Designing an antibody against a YlxP-like protein

The target is a bacterial YlxP-like protein, possibly a single domain of it, and the binder is an antibody Fv.

Target sequence: MKNNTCIIGSLVFEIEIPDAFSLKEKRRVLNSLKTKIKNKFNVSISEIGEKDIWNRSVLAVVTVSDSRNFVDEILQKVVNFFENFAYINILSIREEIL

Starting heavy-chain and light-chain sequences: VH: QVQLVQSGAEVKKPGSSVKVSCKASGYSITEQRLHWVRQAPGQGLEWIGYIIDFGGRIEYNQKFKDKATITADESTNTAYMELSSLRSEDTAVYYCARLQIYGSYWGQGTLVTVSS VL: DIQMTQSPSTLSASVGDRVTITCSASSSVNFLHWYQQKPGKAPKLLIYTASNLESGVPARFSGSGSGTEFTLTISSLQPDDFATYYCHQISSARGTFGQGTKVEVK

Structure prediction before any mutation:
Amino acid sequence: MKNNTCIIGSLVFEIEIPDAFSLKEKRRVLNSLKTKIKNKFNVSISEIGEKDIWNRSVLAVVTVSDSRNFVDEILQKVVNFFENFAYINILSIREEIL
Amino acid sequence: QVQLVQSGAEVKKPGSSVKVSCKASGYSITEQRLHWVRQAPGQGLEWIGYIIDFGGRIEYNQKFKDKATITADESTNTAYMELSSLRSEDTAVYYCARLQIYGSYWGQGTLVTVSS
Amino acid sequence: DIQMTQSPSTLSASVGDRVTITCSASSSVNFLHWYQQKPGKAPKLLIYTASNLESGVPARFSGSGSGTEFTLTISSLQPDDFATYYCHQISSARGTFGQGTKVEVK
């Protein structure tokens, strides 16, 4: 009998980095964000778009659990973390739970 | 559970100052923007400003930049807003709030009455 | 800062009416919320990110719109819905409110 629940949650953020004026400055901000997110949450995070644009990025965040409520909670906490990360502005969020 | 509990109502004379407190529980004020919003009697909501201690950023609505001073004390998990040189038009309910993309939390409001 | 303008300022309605409130922004808004406020109470979040119902909010409330134009709709007004409604943009952290729409008994 197989009732193994696998809930996958994802977030795709489009962000602006208003104080970045080079790809090096952008990477410093993104690396700080990625490191803090990975240290605080059990998630995977990657830049998936706008990689060659100094002041923009598209970041994907993914988590997995057997509980839909836990996935919802983690995604909300991640959004809250991005929202309070002072070096970026969020332009859009796409959330998906599979 | 997140709660924002504000200090009690104040009656003040013109020309004086008042400091309203907002004690947070259920989270650390160093991690979240905390906003101040006022509502004069019979009027709408006006954004005053916010503080976020993470990164040390304070932003003010230009209208209130010379009227309000927002601070925070991490050791007591409490934010403050001081209003200076009070005038009768400063009479309002003052709220502290977390205003987030996925929700909001509001203090109960603090009535400040300025009367001669 | 982005200015938010609500229409109408006051609306007289009867129980059962469909009520529509609009909110216009001076420039494009990424995230817009709708609040309900009753006298002596803090604002209560109804709709977040233009169209999503907050937990515990009745299904008769709905929101729509993007960019600079947004709408709050109450499909069949109930006695509990007589209140003042505010839109609020949160996109720039320097959030601003509409001036409010008072929905009152006809």

The site on the target runs from a helix (Q76, V79, N80, E83, N84) through a loop (F85 to I88) into a strand (N89 to I93, and E95). Numbering is sequential along each chain, not by an antibody scheme. Every structure here, and every judgment that binding rises, falls or holds, is computed rather than measured. The starting design is the first running best.

1. Heavy-chain L99N+I101V alters CDR-H3, where L99 grazes target E83, and I101 lies against target E83 and I93 while its backbone hydrogen-bonds to E83. Should this candidate be considered a downgrade? Yes, a large predicted downgrade. No reliable pose emerges. Both substitutions remove hydrophobic surface, which may unsettle the loop, but their effects cannot be separated.

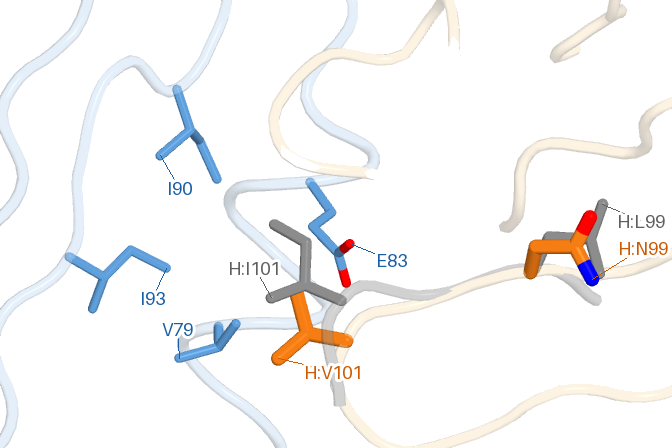
Heavy-chain L99N+I101V beside target V79, E83, I90 and I93, with old side chains gray, new ones orange and target residues blue. Only one of the repeated predictions is pictured each time, with dashes for its possible hydrogen bonds; a bond that most other predictions lack is treated as absent in the text.

2. Heavy-chain R33N+Y102K replaces R33 in CDR-H1, which hydrogen-bonds to target E83 and N84, and Y102 in CDR-H3, which rests on target Q76 and V79 and hydrogen-bonds to E95. Does this affect predicted binding? It doesn't appear to. N33 only brushes the target and heavy-chain Q32 loses its bond to target N80, but K102 forms a salt bridge with target E95 and heavy-chain R57 reaches target A86 and N89. Gains and losses plausibly cancel.

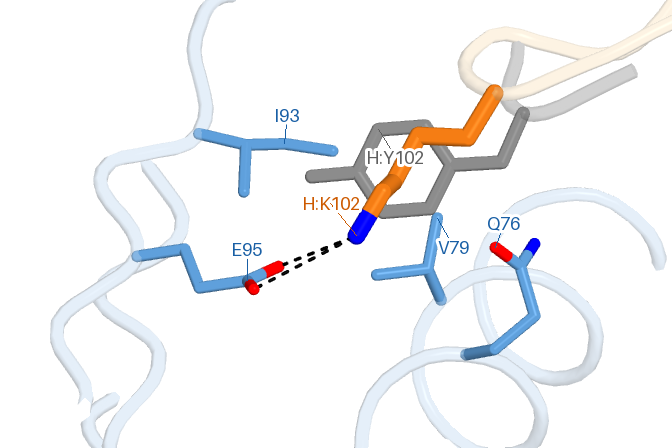
Heavy-chain Y102K beside target Q76, V79, I93 and E95.

3. Heavy-chain Q100Y+I101N changes Q100, which skims target N80 and E83, and I101, which sits against E83 and I93. True or false: this candidate would outperform the running best? False, it is predicted to underperform by far. Its placement on the target is uncertain. A bulky ring at 100 or a polar group at 101 could be responsible.

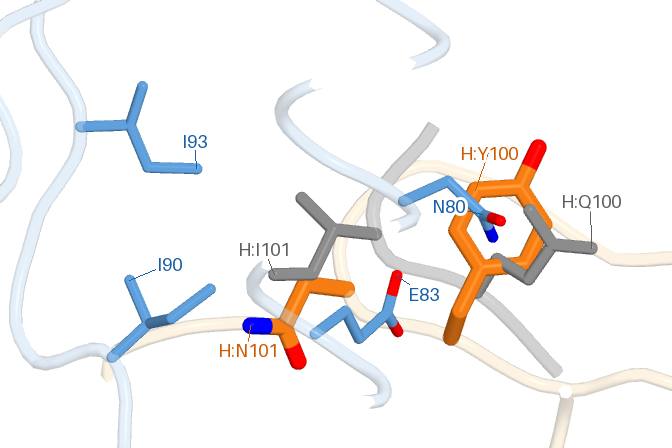
Heavy-chain Q100Y+I101N, laid onto the earlier design's pose, with target N80, E83, I90 and I93.

4. Heavy-chain E31S+R33K changes E31, in faint contact with target K40 and N84, and R33, which bonds to the backbone of target E83 and through its own backbone to N84. Does this make a weaker binder? Not weaker; stronger, in fact, by prediction, and it becomes the running best. K33 keeps those bonds and S31 just grazes N84. Light-chain S92 gains contact with target N89, while heavy-chain I101 leaves target I93. Lysine evidently can do the arginine's job, but the contacts do not explain the gain.

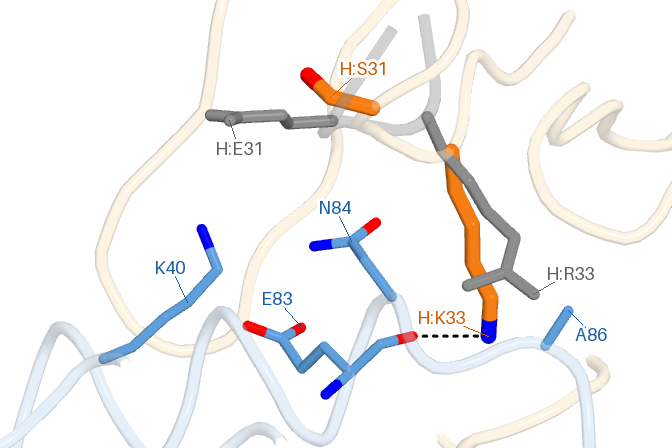
Heavy-chain E31S+R33K beside target K40, E83, N84 and A86.

5. Heavy-chain Y102T + light-chain N30T replaces the tyrosine spanning target Q76, V79 and E95 and a CDR-L1 asparagine touching target S92. Is this a step down from the running best? Yes, a predicted downgrade. T30 keeps its contact and adds a bond to the backbone of target L91, but T102 scarcely reaches Q76. Threonine may be too short to cover the helix, though the pair does not isolate it.

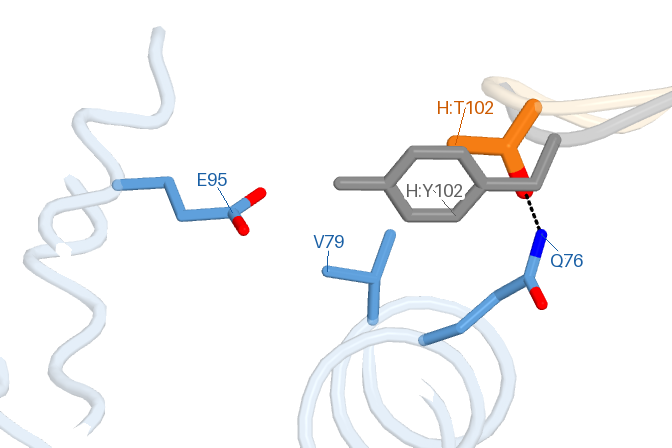
Heavy-chain Y102T beside target Q76, V79 and E95.

6. Light-chain F31V+S92W changes F31 in CDR-L1, which lies over target I90, S92 and I93, and S92 in CDR-L3, which meets target N89 and I90. Does predicted binding change? It doesn't seem to. Neither new residue holds a lasting contact with the target, which suggests that these strand contacts are dispensable.

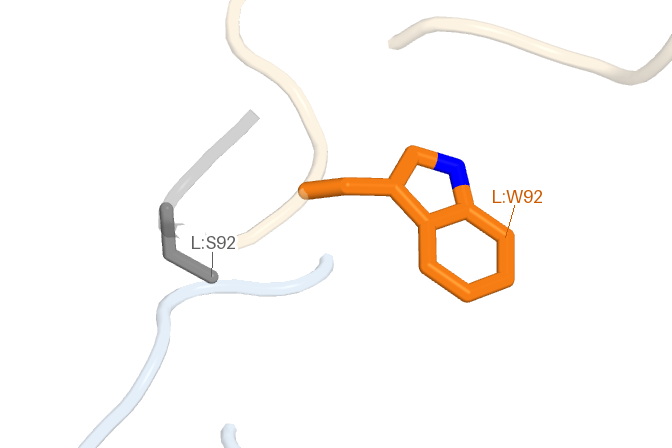
Light-chain S92W, with the old binder laid onto the new pose and no target residue close enough to draw.

7. Heavy-chain R57L removes a CDR-H2 arginine that forms a salt bridge with target D19 and bonds to the backbone of A86. Would this candidate beat the running best? No, the two are predicted to tie. L57 leans on A86, while heavy-chain I101 regains target I93 and light-chain N30 meets target L91. Exposed salt bridges often contribute little, and nonpolar contact may make up the difference.

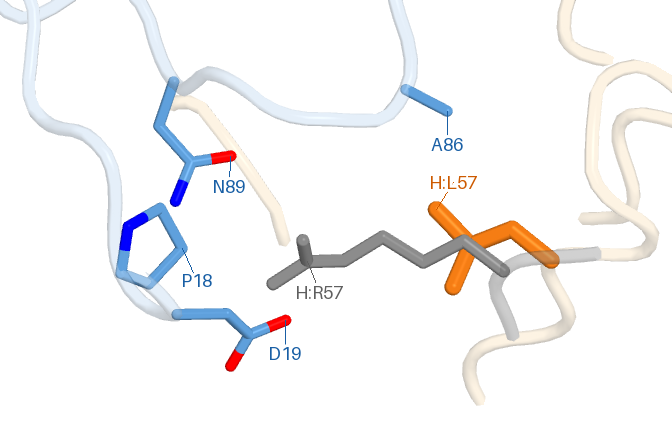
Heavy-chain R57L beside target P18, D19, A86 and N89.

8. Heavy-chain Q32H+I101K replaces Q32 in CDR-H1, which hydrogen-bonds to target N80 and N84, and I101, now nestled against target V79 and E83. Is the result a weaker binder? Yes, far weaker in prediction. H32 touches N84 without the hydrogen bonds, and light-chain contacts with target N89 and I90 are lost. K101 forms a salt bridge with E83, but an attractive charge pair apparently cannot offset the other changes.

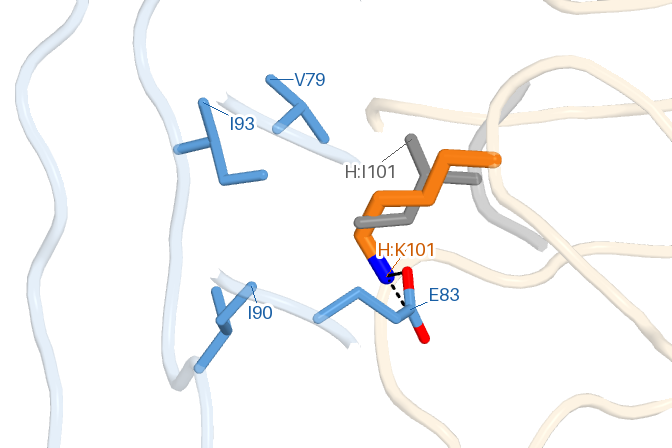
Heavy-chain I101K beside target V79, E83, I90 and I93.

9. Heavy-chain Q100R lengthens a side chain that hardly meets target N80 and E83. Should it count as a downgrade? Yes, a large one, as modelled. R100 bonds to N80, but heavy-chain Q32 loses its own bond to N80 and heavy-chain K33 loses its bond to the E83 backbone. The arginine seems to disrupt its neighbours' grip.

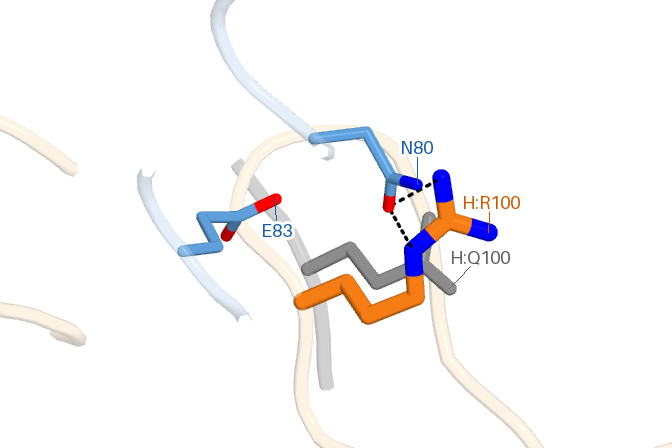
Heavy-chain Q100R beside target N80 and E83.

10. Heavy-chain I101R changes only the isoleucine lying on target V79 and E83. Does it affect binding? It seems to: predicted binding weakens sharply. The candidate finds no dependable pose. Alongside the valine, asparagine and lysine candidates, this suggests a spot that suits isoleucine's size and hydrophobicity, despite the acidic E83 nearby.

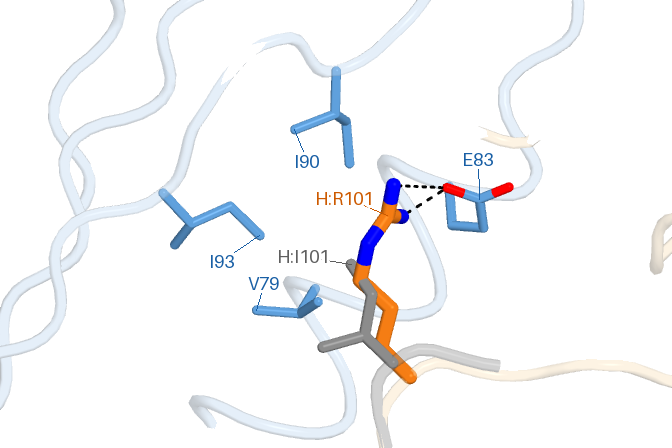
Heavy-chain I101R beside target V79, E83, I90 and I93.

11. Heavy-chain I52L + light-chain I90Y changes a CDR-H2 residue resting on target N84 and a CDR-L3 residue with no persistent target contact. True or false: this candidate would outperform the running best? True, it is predicted to, and it takes over as the running best. L52 covers target A86 as well as N84, and Y90 reaches target E83, lying against it and hydrogen-bonding to it. Tyrosine's long ring and hydroxyl suit a carboxylate, but either substitution could supply the gain.

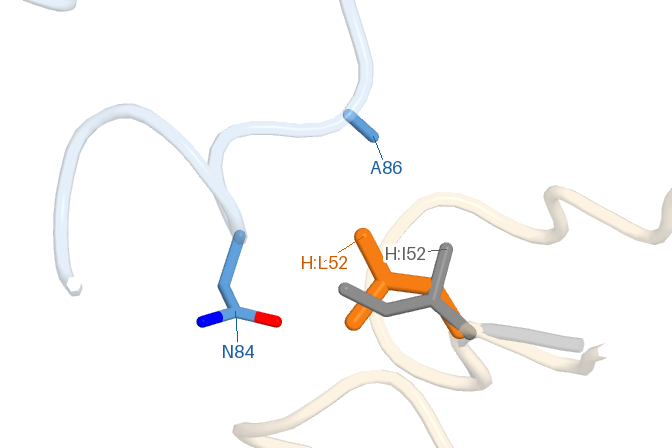
Heavy-chain I52L beside target N84 and A86.

12. Heavy-chain K33Y + light-chain N30L replaces the lysine bonded to target E83 and N84 and an asparagine now bonded to the backbone of target L91. Does this weaken the binder? Yes, it is predicted to be much weaker. No trustworthy pose is found. A ring may fit poorly at 33, where lysine, arginine and asparagine have been accommodated, and leucine's side chain cannot hydrogen-bond. Either could matter.

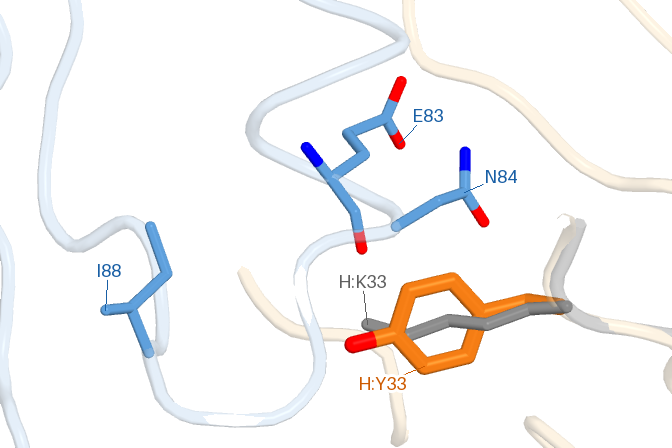
Heavy-chain K33Y, laid onto the earlier design's pose, with target E83, N84 and I88.

13. Heavy-chain Q100E+Y102L changes the glutamine skimming target N80 and E83 and the tyrosine touching target Q76, V79 and E95. Is this a downgrade? No, essentially a lateral move in prediction. E100 settles against E83 despite their like charges, and L102 keeps Q76 and V79 without the E95 bond. Glutamate matches glutamine in size, so bulk may be what position 100 resists.

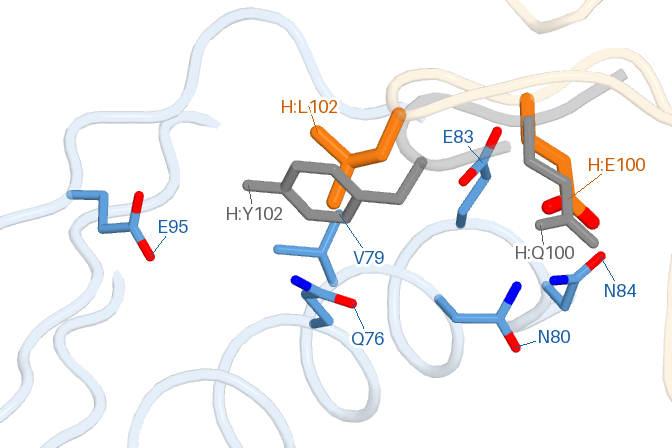
Heavy-chain Q100E+Y102L beside target Q76, V79, N80, E83, N84 and E95.

14. Heavy-chain Q32R replaces the amide that bonds to target N80 and N84. Does binding respond? It seems to: it is predicted to weaken greatly. R32 still touches N84, but the hydrogen bonds vanish, as with histidine. Glutamine both donates and accepts, and probably has just the reach to pair with these asparagines.

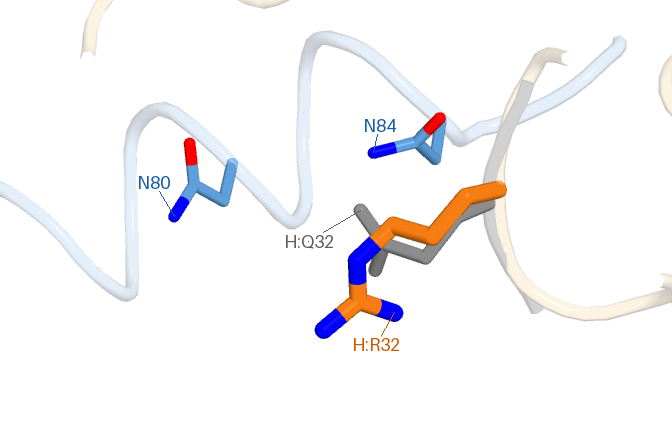
Heavy-chain Q32R beside target N80 and N84.

15. Light-chain Y48Q changes a framework residue that has no regular contact with the target. Would it outdo the running best? No, the prediction is a tie. Q48 also stays clear of the target, so the position probably contributes little directly.

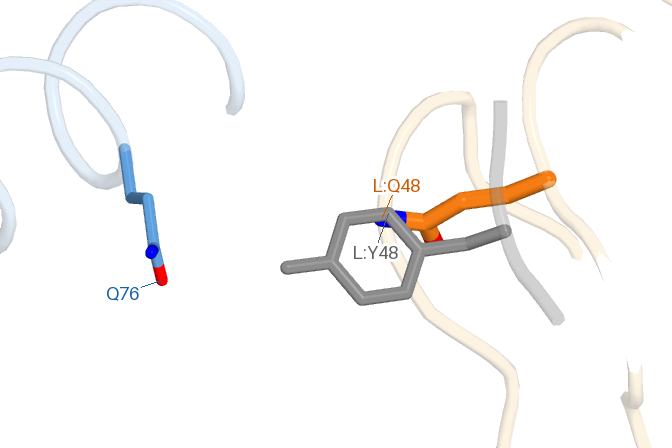
Light-chain Y48Q near target Q76.

16. Heavy-chain Y102L, now alone, replaces the ring that covers target Q76 and V79 and bonds to E95. Is this a weaker binder? Not weaker, just equivalent, as computed. Leucine again keeps the helix contacts, so the E95 bond looks optional. Reaching the helix, as tyrosine, lysine and leucine do and threonine hardly does, seems to matter more.

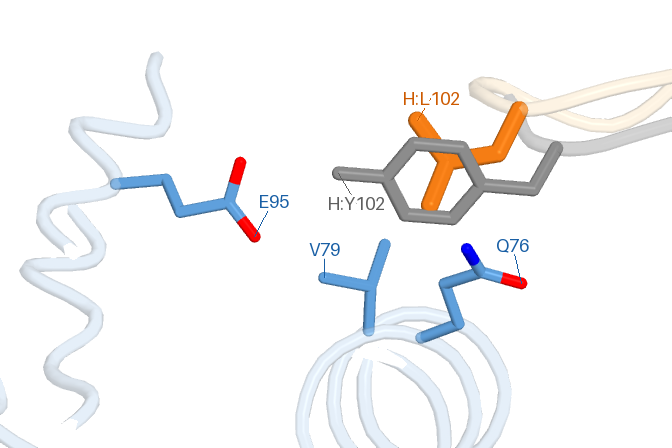
Heavy-chain Y102L beside target Q76, V79 and E95.

17. Heavy-chain Q32Y+K33R changes the glutamine bonded to target N80 and N84 and the lysine bonded to target E83 and N84. Should we call it a downgrade? Yes, a steep predicted downgrade. R33 keeps the lysine's bonds, but Y32 merely rests on N84, and a new bond from heavy-chain Q100 to N80 brings no rescue. Given Q32R, losing the glutamine is the likelier cause.

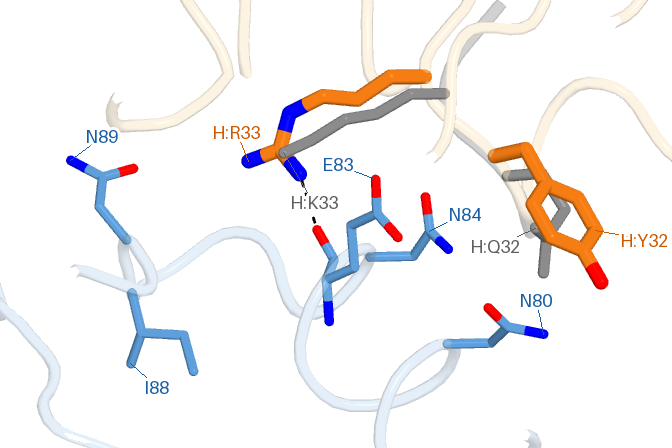
Heavy-chain Q32Y+K33R beside target N80, E83, N84, I88 and N89.

18. Light-chain G95N changes a CDR-L3 glycine with no sustained target contact. Does it affect binding? It seems to: predicted binding improves, making this the running best. N95 does not engage the target either, but light-chain F31 gains contact with target S92, and light-chain S92 bonds to the backbone of target I90. Replacing a flexible glycine may steady the loop.

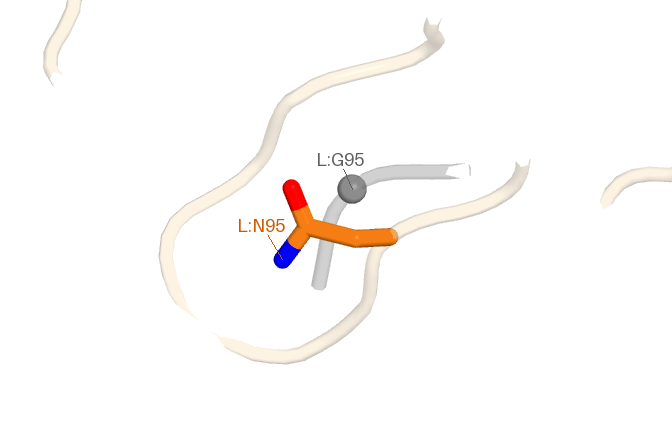
Light-chain G95N, with no target residue close enough to draw.

That candidate is the best overall, carrying heavy-chain E31S+R33K+I52L and light-chain I90Y+G95N. It is predicted to bind far better than the start, with a confidently modelled interface.

Final sequences: VH: QVQLVQSGAEVKKPGSSVKVSCKASGYSITSQKLHWVRQAPGQGLEWIGYILDFGGRIEYNQKFKDKATITADESTNTAYMELSSLRSEDTAVYYCARLQIYGSYWGQGTLVTVSS VL: DIQMTQSPSTLSASVGDRVTITCSASSSVNFLHWYQQKPGKAPKLLIYTASNLESGVPARFSGSGSGTEFTLTISSLQPDDFATYYCHQYSSARNTFGQGTKVEVK

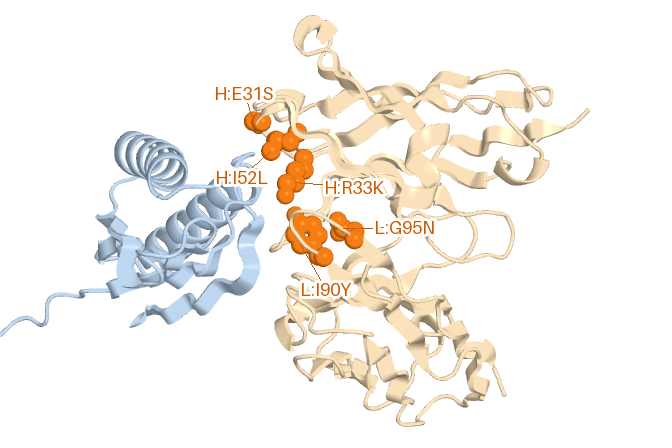
The final complex, with the target pale blue, the binder pale orange and side chains that differ from the start as orange spheres.

The predictions favor a binder centred on the target's helix. They favor glutamine at heavy-chain 32 for target N80 and N84, isoleucine at heavy-chain 101 against V79 and E83, and a slender donor such as lysine at heavy-chain 33 for the E83 backbone. Heavy-chain 102 appears to need enough length to reach the helix, with tyrosine and leucine equally suitable.

Around this core, they favor heavy-chain L52 over target N84 and A86 together with light-chain Y90 at target E83, heavy-chain S31 together with K33, and light-chain N95 in place of glycine. Heavy-chain 57 and light-chain 31, 48 and 92 look tolerant. The predictions disfavor replacing heavy-chain Q32, enlarging heavy-chain 100 and putting a positive charge at heavy-chain 101, even where a new polar contact is on offer.